Nanobody variants against a Deinococcus sensory transduction regulator

The target, a sensory transduction regulator from Deinococcus: MTLHPAAHASSPLTEDLVTALRQLGLQADWLDDGALVEVGDHRIVLDVTRGGEGEVLVRAHMPLDIFVEEDSLPDSLMGLNLMNQTLDFGTLLLDPVEEEAEDDTPGTFAIVGRTVIWLGGTGPADVQRLSTHLHRFEAEVFNSLESAVNSAGAMTA

The starting nanobody, numbered sequentially along its chain: DVQLVESGGGLVQAGGSLRLSCAASGFTSRYSYDYWGRQAPGKGREWVSGIFGRGSYKAYAKSVKGRFTISRDNAKNTLYLQMNNLKPEDTALYYCARKKSMFAPNDYWGQGTQVTVSS

Structure prediction before any mutation:
């Protein structure tokens, strides 16, 4: 774990974005290294960086609290690949879980949604676009997960 | 040596409630996809409800949404189905099933518990 005093300072850009999201009625807060916003039943972590001419790059990741073990990776990668072919607003990824696994267990991977959007700034129209994009992404991921479990749970003779 | 054992079925009048349980042994439920299916006489098997993501995600067939609630106790390795406002069309043999993960190809099945809803 790294202790850097500068990592505790909020950026003006992140504060502006959080303020604007709150003004739209979303539940948003800053974190040590980004912002957190609630969308539907999910919490989305935003990494916000400034581009040229006031532009803003928002990288969002949405932990799903769904996990797979290493011995399930081939099936999971194939399933996620198929799901990703139907997503319009982002992707589903597997991230290794950095738990201290001294229990002699195989590696564990979390399913995480990820999306990226450019904004012209942090004005009301920009933040409305961000909010719409995040809601569409959360909804399409939820629908894809439901479809996958319906297919996986289909009864066989 | 995975085993799934359903319980809680029985005879109930329309409008009543039942709670089904599915006790699992063998491997843990932490990462599994668990679900309930049912088979009515003379009909094919029907998926009813599933739960995954350590219980964060629940899905329901249209015919039971709003009346049935799936839940899971990971510490007891036990799956539940709370069935409210039961209808005669809910009469079926109810099975629990488990996949090791959401995308796993193989299912483990229980033997089923009968639910009969009298009109």

Every structure and effect described here is predicted, and none is measured.

Variant 1. The binder's Phe103, in CDR3, lies against target helix residues Asp75, Ser76, Gly79, Leu80 and Met83. The prediction for p.Phe103Trp: a worse binder. The variant cannot be placed reliably on the target, so contacts offer no explanation. The starting design remains the incumbent, the best so far.

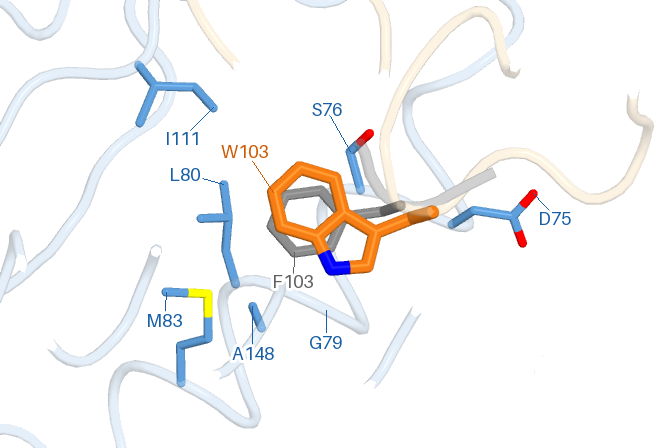
The site of p.Phe103Trp, with the old side chain gray, the new one orange, and target residues including Gly79, Leu80 and Met83 blue. The close-ups each come from a single predicted structure, whose polar contacts are dashed; the description keeps to bonds found in a majority of the models.

Variant 2. Here p.Phe103Tyr adds a hydroxyl to that same ring, while p.Tyr31Arg replaces a CDR1 ring touching target Phe67, Glu69 and Thr108. The pair greatly weakens predicted binding. No dependable complex emerges; losing aromatic packing or burying a hydroxyl could be responsible.

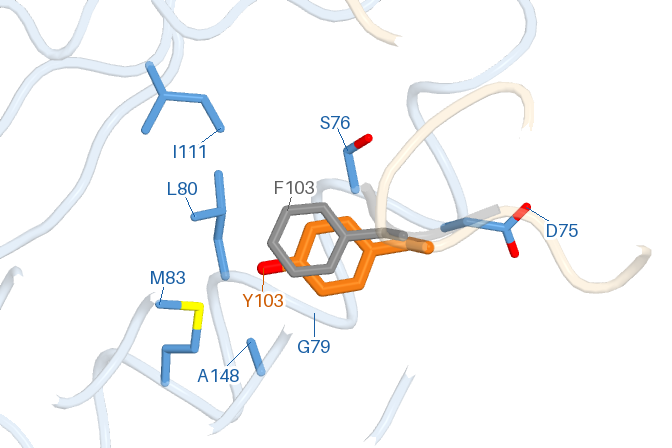
The p.Phe103Tyr substitution, overlaid on the earlier design's pose, with target Gly79, Leu80 and Met83.

Variant 3. In CDR2, p.Tyr57Phe alters a tyrosine that hydrogen-bonds to target His42 and the Leu64 backbone, and also touches Ile66, Phe142 and Leu145. Relative to the incumbent, it is predicted to bind worse. Its placement is uncertain, but since only the hydroxyl is removed, those hydrogen bonds probably matter.

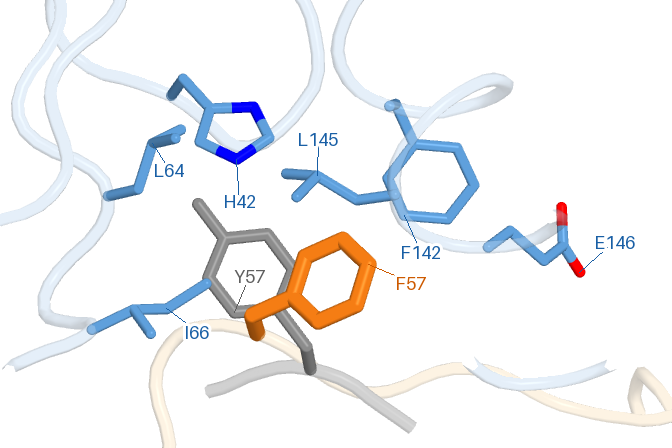
The site of p.Tyr57Phe, with target His42, Leu64 and Ile66.

Variant 4. The binder's Tyr33, in CDR1, rests on target Val149 and hydrogen-bonds to its backbone. Introduced into this binder, p.Tyr33Arg is a large setback for computed binding. The bound geometry is unresolved, though a flexible, charged side chain plausibly suits this nonpolar spot poorly.

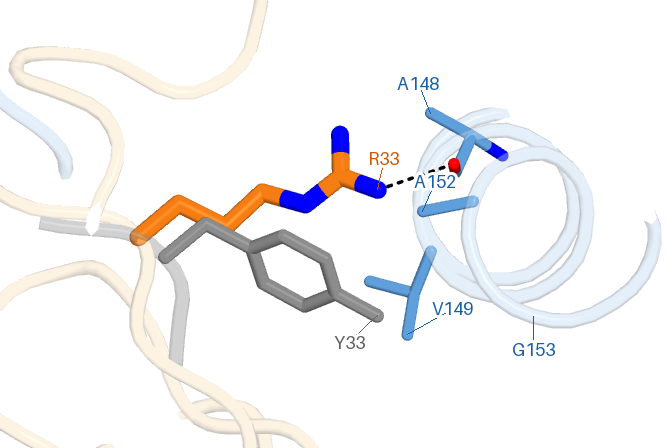
The site of p.Tyr33Arg, with target Val149, Ala152 and Gly153.

Variant 5. Next, p.Tyr33Arg is paired with p.Ser101Gly, at a CDR3 serine that grazes target Val68, Ser72 and Ser76. Modelling suggests much poorer binding to the target. No trustworthy arrangement is found, and because the arginine alone is so costly, the glycine's effect cannot be read.

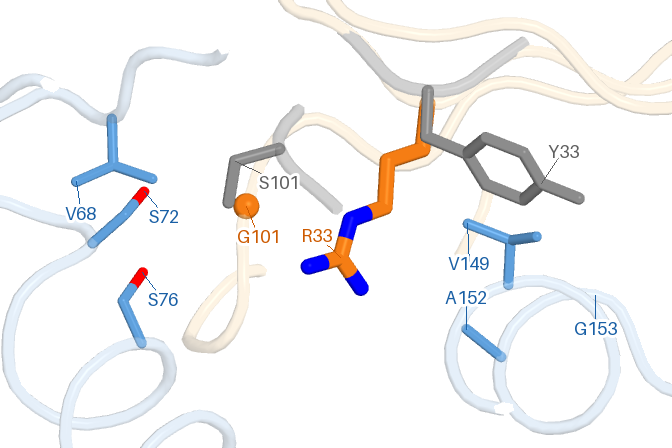
Substitutions p.Tyr33Arg and p.Ser101Gly, overlaid on the earlier design's pose, with target Val68, Ser72 and Val149.

Variant 6. In CDR3, Met102 touches target Leu145 and Val149, and Pro105 touches target Asp75. The prediction for p.Met102Thr with p.Pro105Arg: a far worse binder. Without a reliable complex, reduced hydrophobic reach and a loosened loop both remain possible causes.

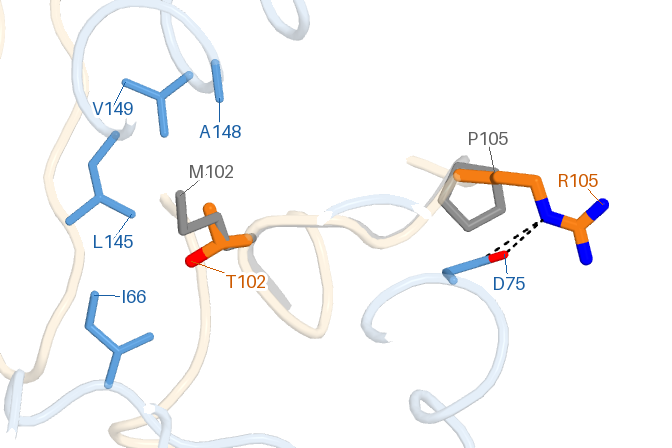
The sites of p.Met102Thr and p.Pro105Arg, with target Asp75, Leu145 and Val149.

Variant 7. In CDR2, Phe52 sits against target Ile66, Leu145 and Val149, while the binder's Lys58 makes no lasting contact. Together, p.Phe52Tyr and p.Lys58Thr improve predicted binding, and both enter the incumbent. Tyr52 keeps the same partners and Thr58 gains none, while binder Tyr57 and Met102 lose contact with target Leu145 and Val149, respectively. These contacts do not explain the gain, and neither substitution can take sole credit.

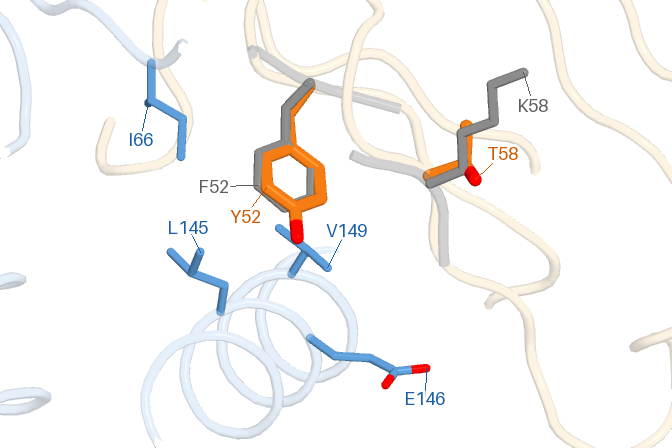
The sites of p.Phe52Tyr and p.Lys58Thr, with target Ile66, Leu145 and Val149.

Variant 8. The substitution p.Tyr33Ser removes the ring on target Val149, and p.Ala104Gly trims a CDR3 residue that brushes target Asp75. The pair sharply weakens modelled binding. The variant has no convincing placement; serine is probably too short to replace tyrosine, and glycine may make the loop more mobile.

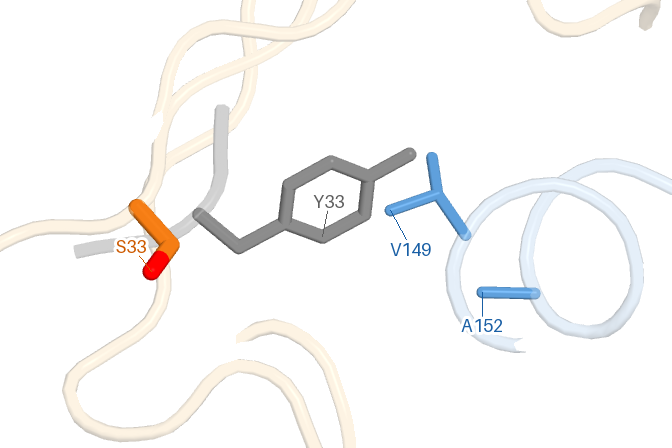
The site of p.Tyr33Ser, with target Val149 and Ala152.

Variant 9. Now p.Tyr33Ser comes with p.Tyr52Phe, which restores the starting ring beside target Ile66, Leu145 and Val149. Relative to the incumbent, this variant is expected to bind worse. Binder Phe52 retains all three partners, but Ser33 makes no persistent contact. That points toward position 33, although the two effects are not separated.

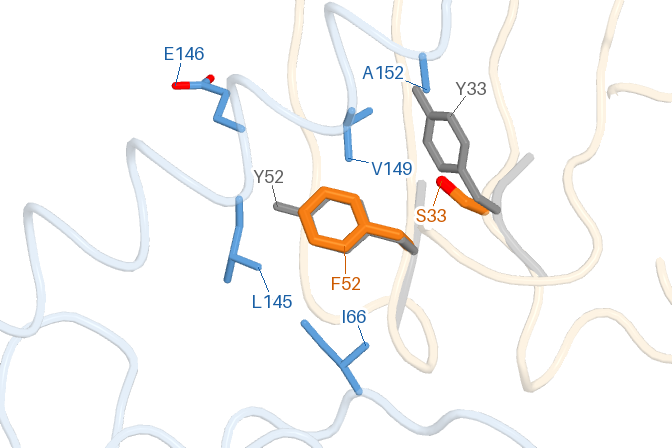
The sites of p.Tyr52Phe and p.Tyr33Ser, with target Ile66, Leu145 and Val149.

Variant 10. In the incumbent, Phe103 touches target Ile111 as well as its earlier helix partners. Introduced into this binder, p.Phe103Trp is a roughly neutral change for predicted binding, and is not kept. Tryptophan meets the same residues, so the site apparently has room for it. Comparison with variant 1 suggests that its effect depends on the surrounding binder sequence.

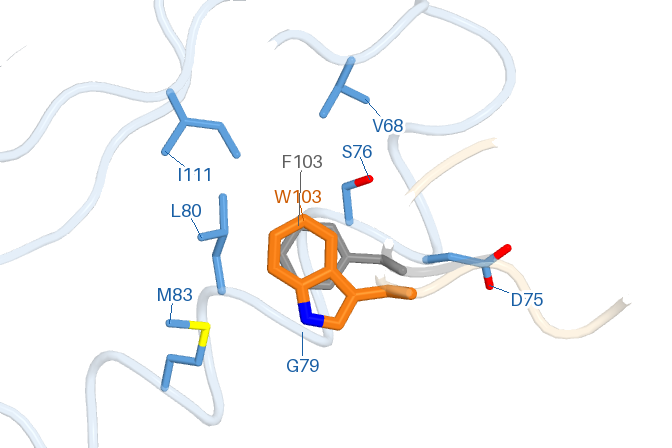
The site of p.Phe103Trp, with target Leu80, Met83 and Ile111.

Variant 11. With p.Tyr52Thr, a small side chain replaces the CDR2 ring lying on target Ile66, Leu145 and Val149. Modelling suggests better binding to the target, and this variant becomes the incumbent. Thr52 only skims Ile66 and Val149. However, binder Tyr33 now touches target Gly153 and hydrogen-bonds to its backbone, and binder Tyr57 regains target Leu145. Removing bulk may let these tyrosines settle closer to the helix.

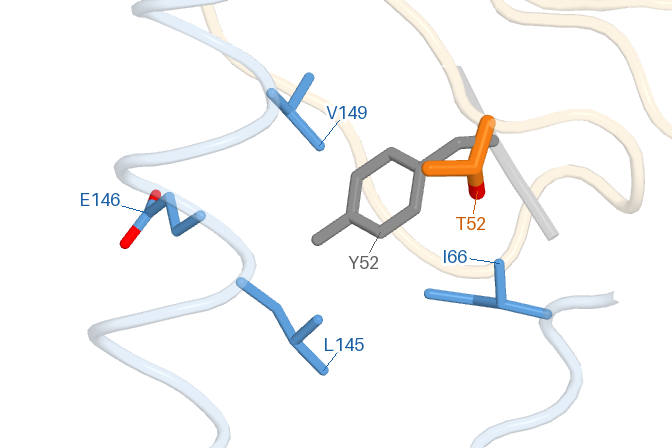
The site of p.Tyr52Thr, with target Ile66, Leu145 and Val149.

Variant 12. In CDR2, Arg54 touches target Phe67 and forms a salt bridge with Asp65, while binder Phe103 still faces the helix around target Gly79. The prediction for p.Arg54Ser with p.Phe103Trp: a better binder. Both are carried forward. Ser54 hydrogen-bonds to the side chain and backbone of target Asp65, and Trp103 adds contact with target Ile111. Elsewhere, binder Arg30 reaches target Phe67, and binder Lys99 bonds to the target's Ala152 backbone. Close polar pairing, fuller hydrophobic packing or both may explain the gain.

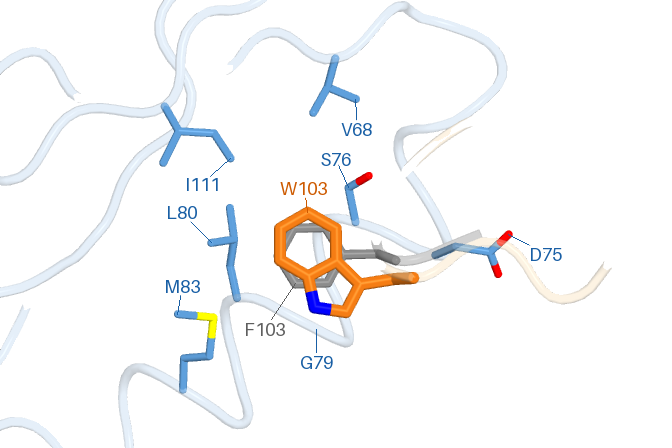
The site of p.Phe103Trp, with target Gly79, Met83 and Ile111.

Variant 13. The binder's Tyr33 now lies across target Val149, Ala152 and Gly153, while Asp107 in CDR3 scarcely reaches target Thr156. Combining p.Tyr33Leu with p.Asp107Pro greatly weakens predicted binding. Leu33 touches only Val149, without the backbone hydrogen bonds, and binder Tyr31 loses target Phe67, Val68 and Glu69. These losses seem to outweigh new contacts, including that of Pro107 with Thr156.

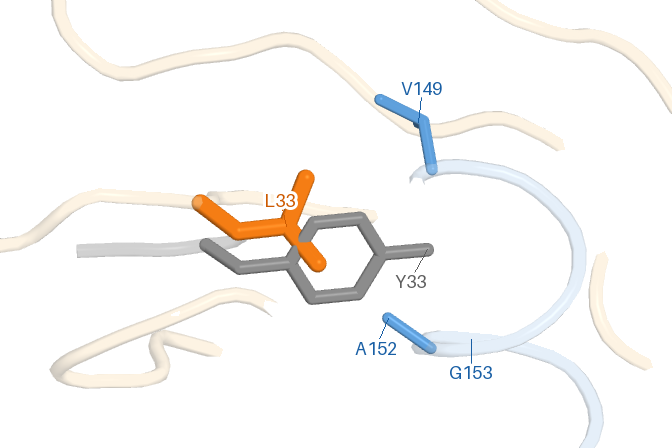
The site of p.Tyr33Leu, with target Val149, Ala152 and Gly153.

Variant 14. In CDR2, p.Ile51Trp enlarges a residue in marginal contact with target Val149. Relative to the incumbent, it is predicted to bind worse. Trp51 remains peripheral. Binder Tyr57 gains packing against target His42, but binder Arg30 loses target Phe67, and binder Tyr31 loses target Val68 and a hydrogen bond to Thr108. The added bulk may act indirectly by shifting CDR1.

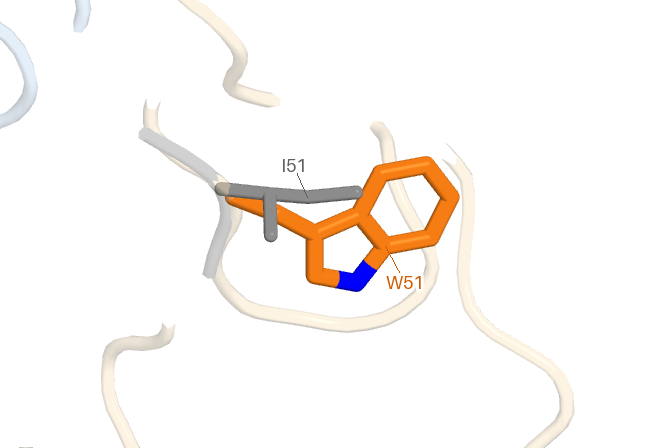
The site of p.Ile51Trp, with no target residue near enough to draw.

Variant 15. The substitution p.Tyr33Phe removes just the hydroxyl that bonds to the target backbone at Val149 and Gly153. Introduced into this binder, it is a large setback for computed binding. The ring still touches target Val149 and Ala152, but the hydrogen bonds vanish, and binder Tyr31 again loses target Phe67, Val68 and Glu69. The hydroxyl therefore probably helps position the whole loop.

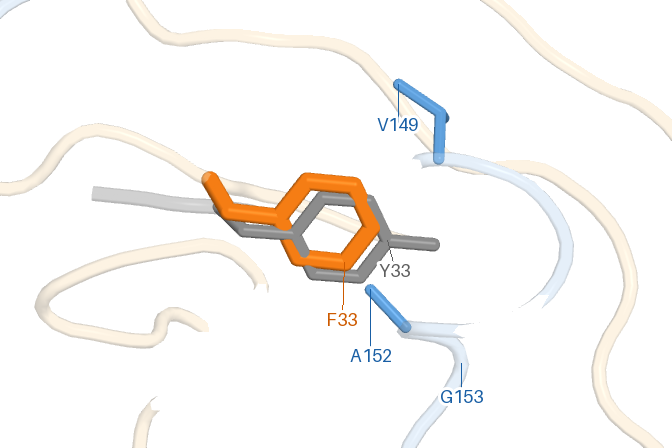
The site of p.Tyr33Phe, with target Val149, Ala152 and Gly153.

The best design overall is variant 12, which differs from the start by p.Phe52Thr, p.Arg54Ser, p.Lys58Thr and p.Phe103Trp. It is predicted to bind far better than the start, with a confidently modelled interface.

Its sequence: DVQLVESGGGLVQAGGSLRLSCAASGFTSRYSYDYWGRQAPGKGREWVSGITGSGSYTAYAKSVKGRFTISRDNAKNTLYLQMNNLKPEDTALYYCARKKSMWAPNDYWGQGTQVTVSS

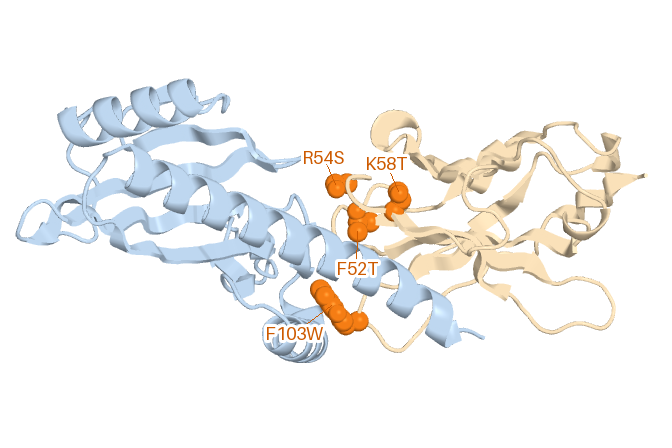
The whole final complex, with the target pale blue, the binder pale orange and side chains that differ from the start as orange spheres.

Against this target, the predictions favor an interface carried by aromatic residues at binder positions 31, 33, 57 and 103. Positions 33 and 57 call for tyrosine, whose ring covers nonpolar surface while its hydroxyl bonds to the target backbone. Position 103 suits phenylalanine or, depending on context, tryptophan against target Leu80, Met83 and Ile111. Among these anchors, the favored binder residues are small and polar: threonine at 52 and, though never tested alone, serine at 54 beside target Asp65. The case for keeping binder Tyr31 and the hydrophobic Met102 likewise rests on paired substitutions. The predictions disfavor tryptophan at 51, loss of the hydroxyl at 57 and, above all, replacement of Tyr33, even by phenylalanine.